A binder at this site had to cover exposed hydrocarbon while accommodating the charged and polar groups around it. The target, a nucleotidyltransferase substrate binding protein (TIGR01987 family) from Pasteurellaceae, presented a largely helical face where isoleucines and aromatic rings lay among glutamates, lysines and arginines.

Target sequence: MVEQITRLKQRFEHYQKALTQLMEAVEKYSNTQENIIKEGLIQRFEFTHELAWKLMKDILQYEGDFEGGSRTTTRQAFNLGYISQGEIWMEMIKTRNLTVHTYNEDILEDEFNKIISQYFPLLVEFKQKVETLCQNLD

The starting design, a three-helix minibinder of 91 residues: SDEILENSIALVASSKQFRAHAREAIDAGRVTPEELAFLKVIFQQVIHRHESAIADALASGKWKVSAEYRRQLRMNKKTIGMIKAFLKALD

Co-folded model of the target and the binder:
């Protein structure tokens, strides 16, 4: 119990730091013309999103007996009201296939724009939700 | 399941096309020193994540009984190698 709360609060601290770094990249590089810089921002997003769904899992495990990967965790977090817009959150879940040999600029551009316009605001919303939850854990 | 290994994303650093575009942009002077520092920090952080995942997987012992775990370890090591080579090419 105390160990679960400690893990949850530590992951939330890491999430807040990652989200701040992503926000800085969004502010600085939303208008970049260089694909290597767009990929840098995408990497900030992917790390922040990984922390987000793992934080959802910490919350679900504190609430009860729960196991699952990213999709199961995200679906349950939506069902229980910890996140809104479950379909957009499910779109965030993607795996770059290591067997795909083709770098595709159109896919990169689409993902870059979705992060800025749709995904980043939802990550901010989730931070606010967890702030409230953490205030009530004491 | 072990989410640490599954969430390591094989990055664009494994793409020869991405590396060529990055080299061209840097050589053309389209990447500022601040932007280059941003990229180096990010790719160093990705390396650290993969190294941590490998260390956790080794400590868990699951690699001894799971072919899936062993495959994920190999993928993480390969990703680290490609990113390190890319970072060296930026210098």
């Amino acid at each position: 119990m105390v160990e679960q709360i400690t893990r949850l609060k530590q992951r939330f601290e890491h999430y807040q730091k990652a989200l701040t770094q992503l926000m800085e990249a969004v502010e600085k590089y939303s208008n970049t013309q260089e694909n290597i810089i767009k990929e840098g921002l995408i990497q900030r997003f992917e790390f922040t999103h990984e922390l987000a769904w793992k934080l959802m899992k910490d919350i679900l495990q504190y609430e009860g007996d729960f196991e699952g990967g990213s999709r199961t965790t995200t679906r349950q977090a939506f069902n229980l009201g910890y996140i809104s817009q479950g379909e957009i959150w499910m779109e965030m879940i993607k795996t770059r296939n290591l067997t795909v040999h083709t770098y595709n600029e159109d896919i990169l551009e689409d993902e870059f724009n979705k992060i800025i316009s749709q995904y980043f605001p939802l990550l901010v919303e989730f931070k606010q939700k967890v702030e409230t939850l953490c205030q009530n854990l004491d | 399941s072990d989410e640490i290994l599954e969430n390591s994303i094989a990055l664009v650093a494994s793409s020869k096309q991405f590396r060529a575009h990055a080299r061209e942009a840097i050589d053309a002077g389209r990447v500022t020193p601040e932007e280059l520092a941003f990229l180096k920090v990010i790719f160093q952080q990705v390396i650290h994540r993969h190294e941590s995942a490998i260390a956790d997987a080794l400590a868990s012992g699951k690699w001894k009984v799971s072919a899936e775990y062993r495959r994920q370890l190999r993928m993480n090591k390969k990703t680290i190698g490609m990113i390190k080579a890319f970072l060296k090419a930026l210098d």

Nothing was measured: the structures were predicted, and every judgment of binding was inferred from them. Each trial made one or two swaps in the baseline, the best design up to that point, and was ranked against it. Swaps always refer to binder positions.

## Trial 1: I42T/A57I

In binder helix 2, I42 rested against target G40, Q43 and R44, while A57 made no consistent contact. With I42T/A57I, predicted binding was improved, and both swaps entered the baseline. T42 left Q43 but stayed against G40 and R44, adding a hydrogen bond to the arginine; I57 remained out of contact. Binder L11 and F38 also reached target H101 and R44, respectively. A compact hydroxyl-bearing residue plausibly suited this partly polar spot, though neither swap was tested alone.

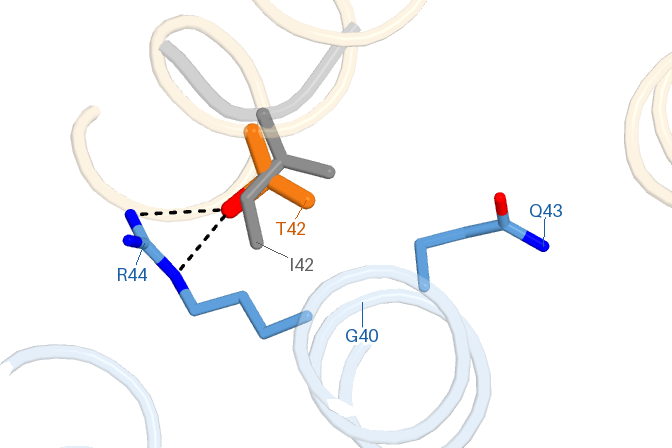
I42T beside target G40, Q43 and R44, with the old side chain gray, the new one orange and target residues blue. The close-ups each come from a single predicted structure, whose polar contacts are dashed; the description keeps to bonds found in a majority of the models.

## Trial 2: E34D/V41L

E34D/V41L altered helix 2, where binder E34 formed a salt bridge with target K28 and V41 grazed target R44. Predicted binding was essentially unchanged, and the baseline stood. The shorter D34 lost the bridge and only brushed target Y29, while L41 stayed marginal. A hydrogen bond appeared between binder S8 and target Q43, without evident net benefit.

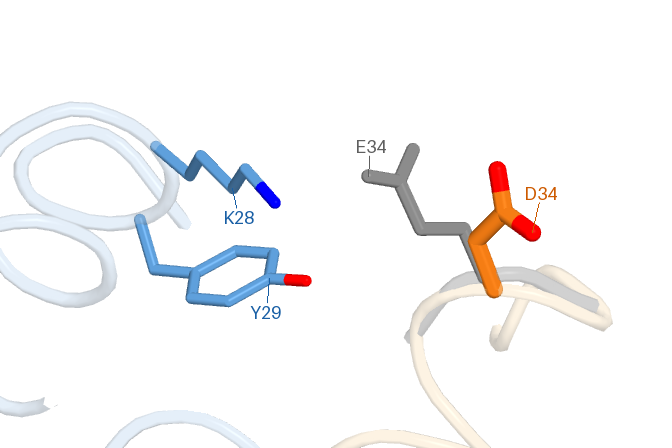
E34D with target K28 and Y29.

## Trial 3: E34D

E34D alone shortened the binder acid paired with target K28. It too ranked about level and was not kept. Again the bridge gave way to a glancing contact with target Y29, suggesting that this ion pair contributed little, as is common when water competes for the charges.

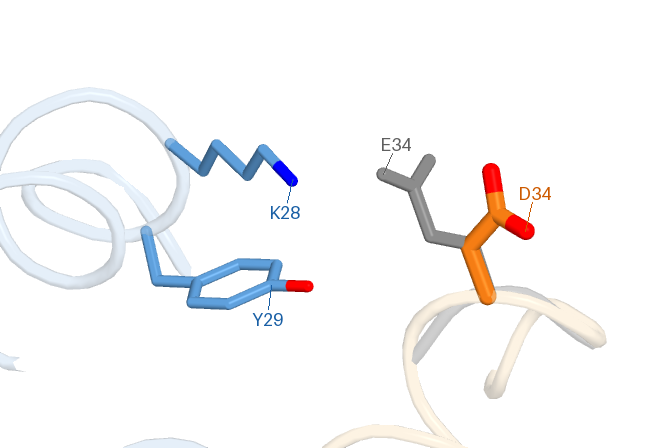
The single swap E34D near target K28 and Y29.

## Trial 4: D2R/T42N

Before D2R/T42N, D2 in helix 1 hydrogen-bonded to target S70, and T42 engaged target G40 and R44. The calculation strongly disfavored the pair, which was dropped. The binder shifted, R2 found no lasting partner, and binder L11 left target H101. N42 still hydrogen-bonded to R44 but lost G40. Threonine's branched shape may have mattered alongside its polarity, although the charge reversal at position 2 could also have been responsible.

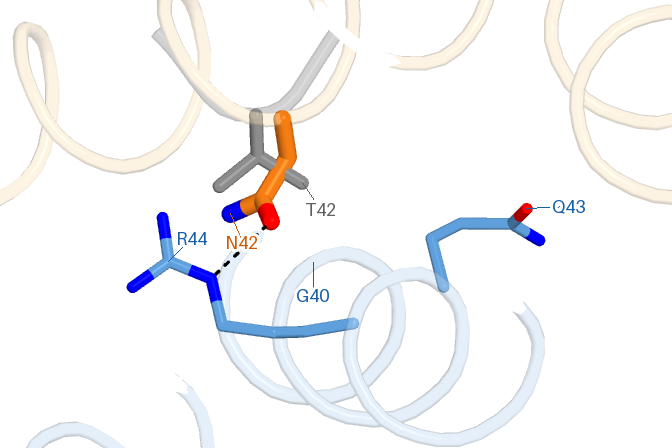
T42N among target G40, Q43 and R44.

## Trial 5: A22F

A22F enlarged a helix 1 alanine that lay against target I36. The variant was a poorer predicted binder, so alanine stayed. F22 still met I36, but F86 of binder helix 3 no longer did. The added ring probably crowded a nonpolar patch that several binder residues shared.

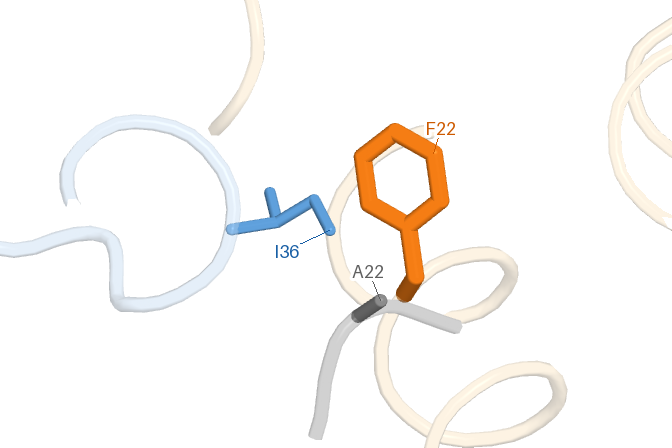
A22F next to target I36.

## Trial 6: F38R/R49E

F38R/R49E changed two helix 2 residues: F38 covered target A25, Y29, G40 and R44, and R49 formed a salt bridge with target E50. The variant came out far behind in the prediction and was discarded. In a shifted pose, R38 lay near the like charges of target K28 and R44, while E49 met target F47 without bridging to E50. Lost nonpolar contact and charge repulsion were likely causes, but the cost could not be divided between the swaps.

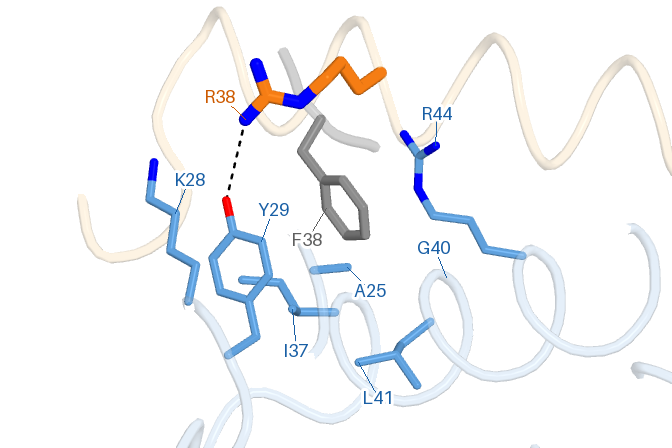
F38R amid target A25, K28, Y29, I37, G40, L41 and R44.

## Trial 7: T42Y

T42Y put a large ring where threonine had touched target G40 and hydrogen-bonded to R44. Predicted binding was greatly reduced, and T42 was retained. Y42 contacted target Q43, R44 and F47 and hydrogen-bonded to the Q43 backbone. However, the binder moved, its R49 losing the bridge to target E50, and its L11 and F86 leaving target H101 and I36. Tyrosine seemed too bulky to fit without disturbing the wider interface.

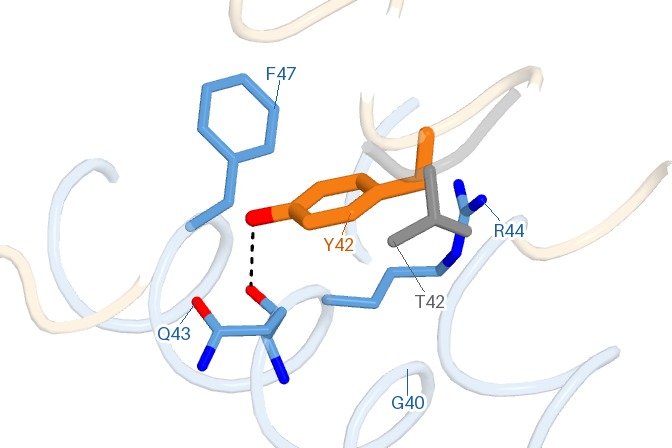
T42Y with target G40, Q43, R44 and F47.

## Trial 8: R49H

R49H replaced the arginine bridged to target E50. The ranking hardly moved, leaving the baseline in place. With the pose adjusted, H49 leaned on target F47 and hydrogen-bonded to E50, apparently an adequate substitute for the ion pair.

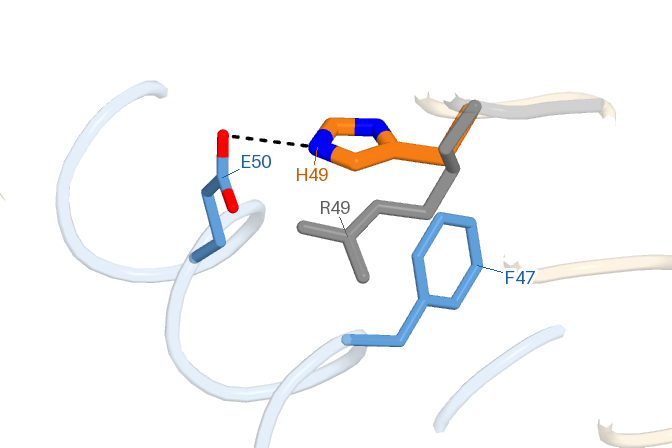
R49H beside target F47 and E50.

## Trial 9: H21Y/R30Y

H21 in helix 1 lightly touched target E34, N35 and E105, and R30 in the following loop formed a salt bridge with target E34. H21Y/R30Y ranked lower and was set aside. Y21 had no consistent partner, while Y30 lay against target E34 with no charge to offer. As the binder shifted, its F43 gained contacts while I9, L11 and T42 lost some. Either the missing charge or the added bulk could have contributed.

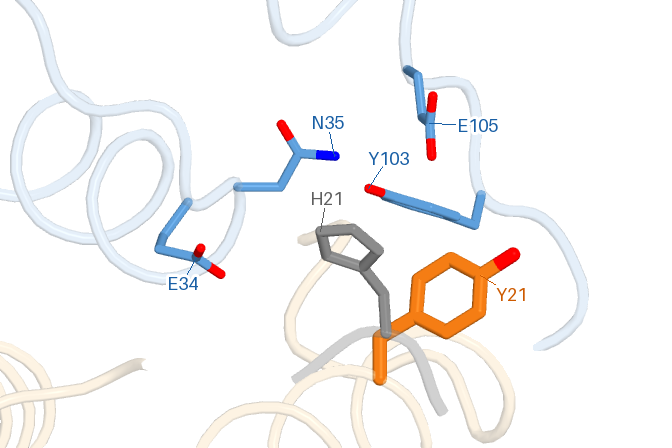
H21Y near target E34, N35, Y103 and E105.

## Trial 10: I9E/G81A

I9E/G81A changed I9, which met target Q43 from helix 1, and G81, which lay out of contact in helix 3. The calculation had no clear preference, so neither swap was adopted. Neither new residue engaged the target. In the altered pose, binder F43 reached target G40 and Q43, perhaps offsetting contacts lost by binder L11 and V12.

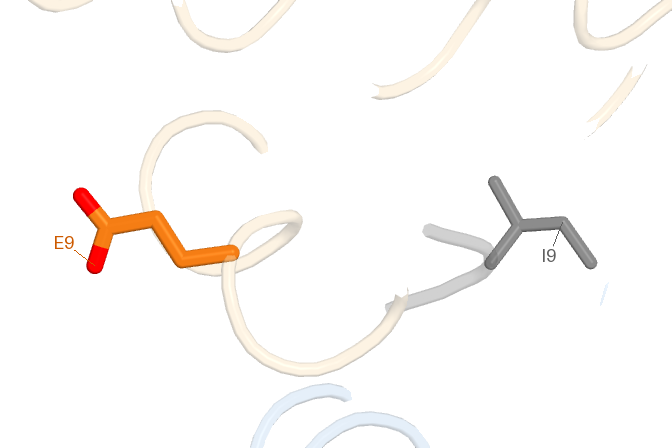
I9E, with the old binder laid onto the new pose and no target residue near enough to draw.

## Trial 11: F38M/R49W

F38M/R49W replaced the ring over target A25, Y29, G40 and R44, along with the arginine paired to target E50. Predicted binding was about the same, and the baseline held. M38 contacted target Y29, I37 and R44, and W49 lay across target F47 and E50. Flexible, nonpolar methionine probably did much of phenylalanine's job, while tryptophan's broad surface may have compensated for the salt bridge.

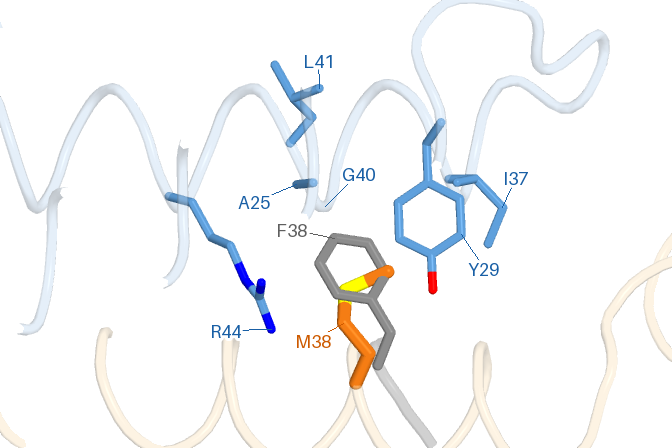
F38M amid target A25, Y29, I37, G40, L41 and R44.

## Trial 12: R19V

R19V replaced a helix 1 arginine that had no persistent contact with the target. The variant came out far ahead in the prediction and became the baseline. V19 made no such contact either, but the binder settled differently. Its E3 formed a salt bridge with target R96, A10 met target N97, and S14 hydrogen-bonded to target Q43, while binder I9, L11 and V12 lost contacts. Removing a long, charged side chain may have let helix 1 reseat, but local contacts did not explain the gain.

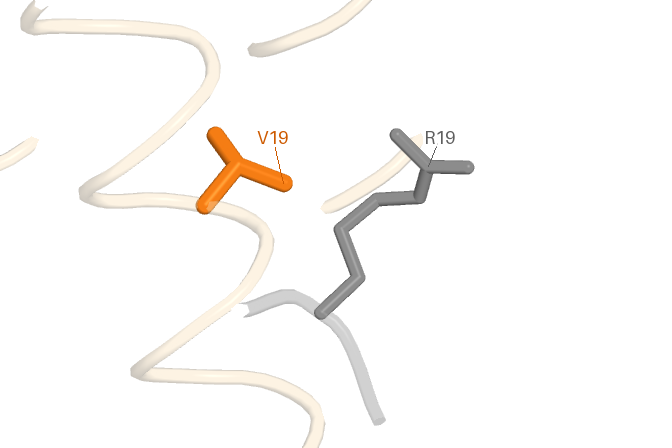
R19V, with the old binder superimposed on the new pose and no target residue close enough to show.

## Trial 13: A10L/Q17R

In helix 1, A10 now touched target N97, while Q17 met target V100 and hydrogen-bonded to the T99 backbone. A10L/Q17R left predicted binding about unchanged and was not carried forward. L10 spread over target N97, V100 and H101; R17 bonded to the backbone of target T99 and V100 and rested on Y103. The cost of ordering longer side chains may have cancelled the extra contact.

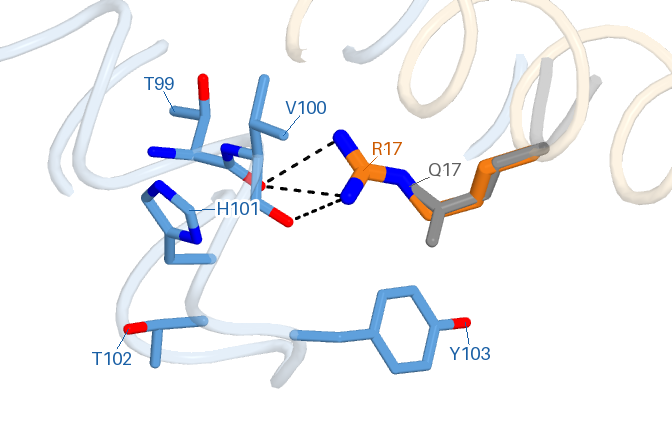
Q17R alongside target T99, V100, H101, T102 and Y103.

## Trial 14: R30K

R30K altered the loop residue bridged to target E34, preserving its charge. The variant ranked alongside the baseline, which was kept. K30 only skimmed that glutamate, so a close salt bridge appeared dispensable, at least while a positive charge remained.

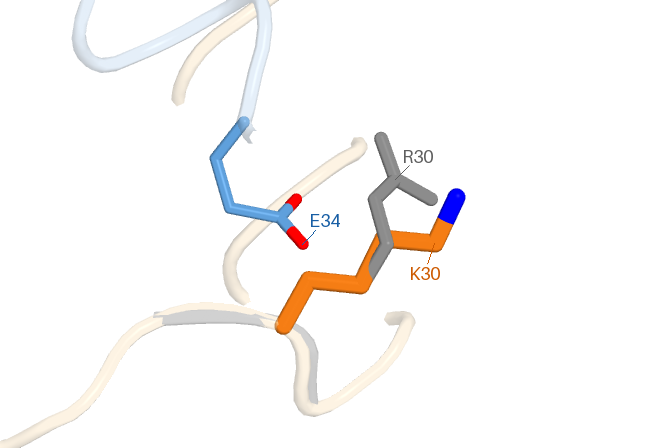
R30K near target E34.

## Trial 15: E35D

E35D shortened a helix 2 glutamate lying against target Y29 and I37. It was neither favored nor disfavored by the calculation, and E35 stayed. D35 kept the I37 contact and hydrogen-bonded to Y29, seemingly an even exchange of packing for a polar bond.

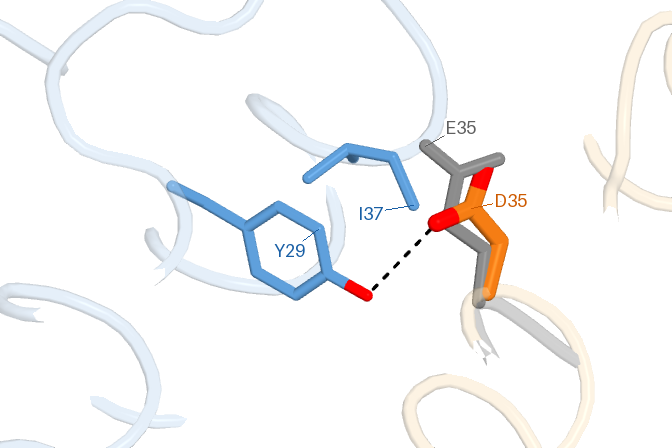
E35D with target Y29 and I37.

## Trial 16: Q17M

Q17M replaced the glutamine that bonded to the backbone of target T99 and touched V100. Predicted binding showed little change, and the swap was left out. M17 made only faint contact with target Y103. The lost hydrogen bond had perhaps done little more than replace one to water.

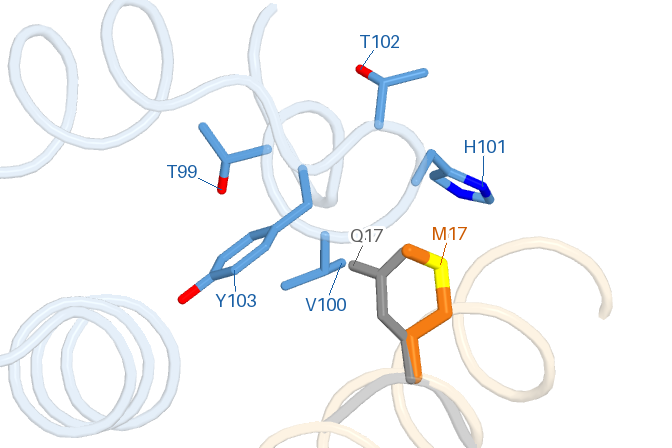
Q17M beside the target stretch from T99 to Y103.

## Trial 17: R71E

R71E reversed a charge in helix 3 that had no regular target partner. The two designs ranked about equally, and the baseline remained. E71 was also out of contact, consistent with a position that mattered little to recognition.

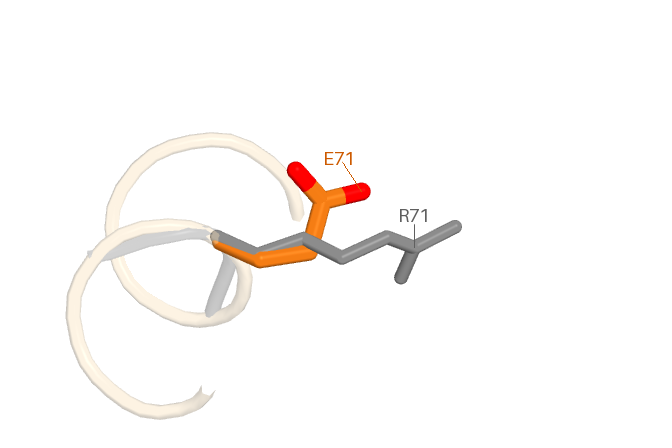
R71E, with no target residue near enough to draw.

## Trial 18: F38E/L39P

In helix 2, F38 now spanned target A25, Y29, I37, G40 and R44, and L39 covered target I36 and I37. F38E/L39P gave a far poorer predicted binder and was rejected. E38 formed a salt bridge with R44 but gave up the ring's packing, and P39 scarcely reached I37 and G40. The pose changed, separating binder E3 from target S70 and R96. Lost nonpolar cover and proline's tendency to disrupt helices were both plausible, unseparated causes.

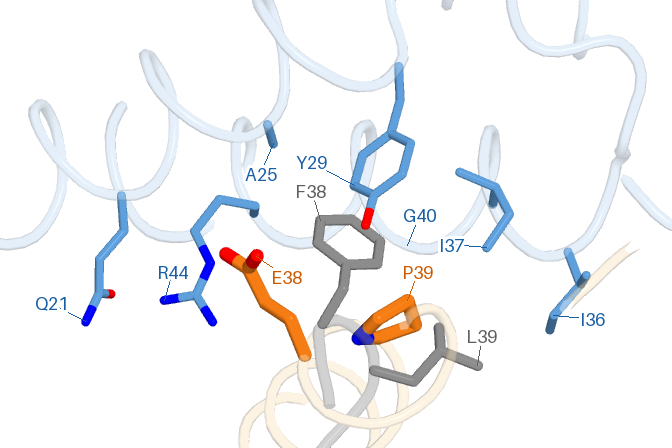
F38E/L39P facing target Q21, A25, Y29, I36, I37, G40 and R44.

## Trial 19: A25G

A25G removed a methyl group in binder helix 1 that touched target I36. Predicted binding was effectively unchanged, and alanine was kept. G25 lost that contact, and binder H21 left target Y103, suggesting that both interactions were minor.

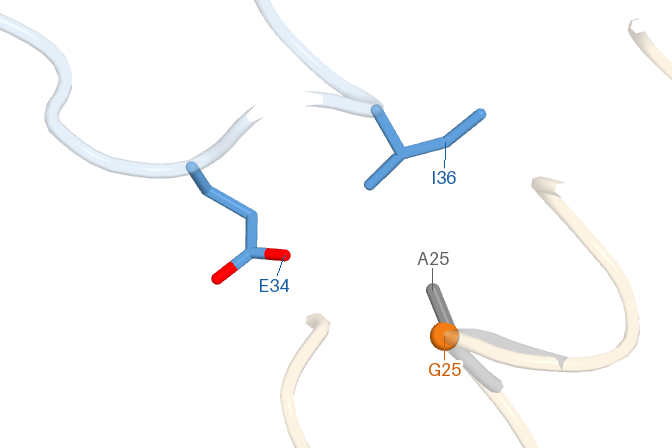
Binder A25G near target E34 and I36.

## The design and its site

The highest-ranked design was the trial 12 variant, which carried R19V/I42T/A57I and came out far ahead of the starting design, with a confidently predicted interface.

Its sequence: SDEILENSIALVASSKQFVAHAREAIDAGRVTPEELAFLKVTFQQVIHRHESAIADILASGKWKVSAEYRRQLRMNKKTIGMIKAFLKALD

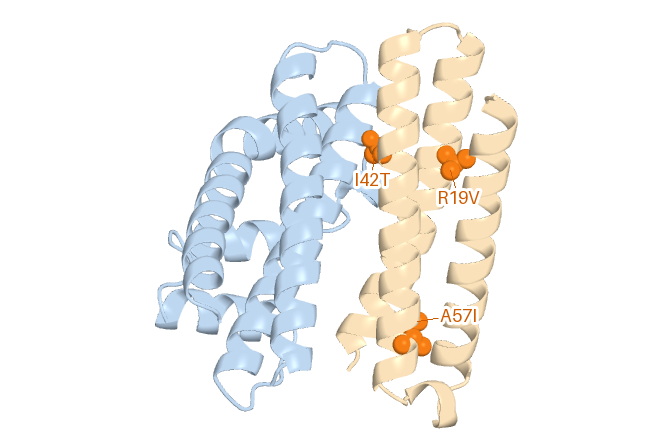
The whole final complex, with the target pale blue, the binder pale orange and the side chains changed by R19V/I42T/A57I as orange spheres.

The predictions favored nonpolar cover over the target patch of A25, Y29, I36, I37 and G40, supplied chiefly by binder F18, F38 and L39. Position 38 appeared to need a sizeable hydrophobic residue, phenylalanine or methionine, and position 22 a small one. At 42, the favored design carried compact threonine, lying against target G40 and hydrogen-bonding to R44. Valine was strongly preferred to arginine at 19, outside the contact surface, in a pose that brought binder E3, A10 and S14 to target R96, N97 and Q43.

The surrounding positions were more permissive. Binder position 49 accepted arginine, histidine or tryptophan beside target F47 and E50, and the swaps tried at 17, 25, 34 and 35 made little predicted difference. The clearest thing to avoid was aromatic bulk at 22 or 42. Charge at 38, proline at 39, D2R/T42N and H21Y/R30Y were also disfavored, though on the evidence of paired swaps only.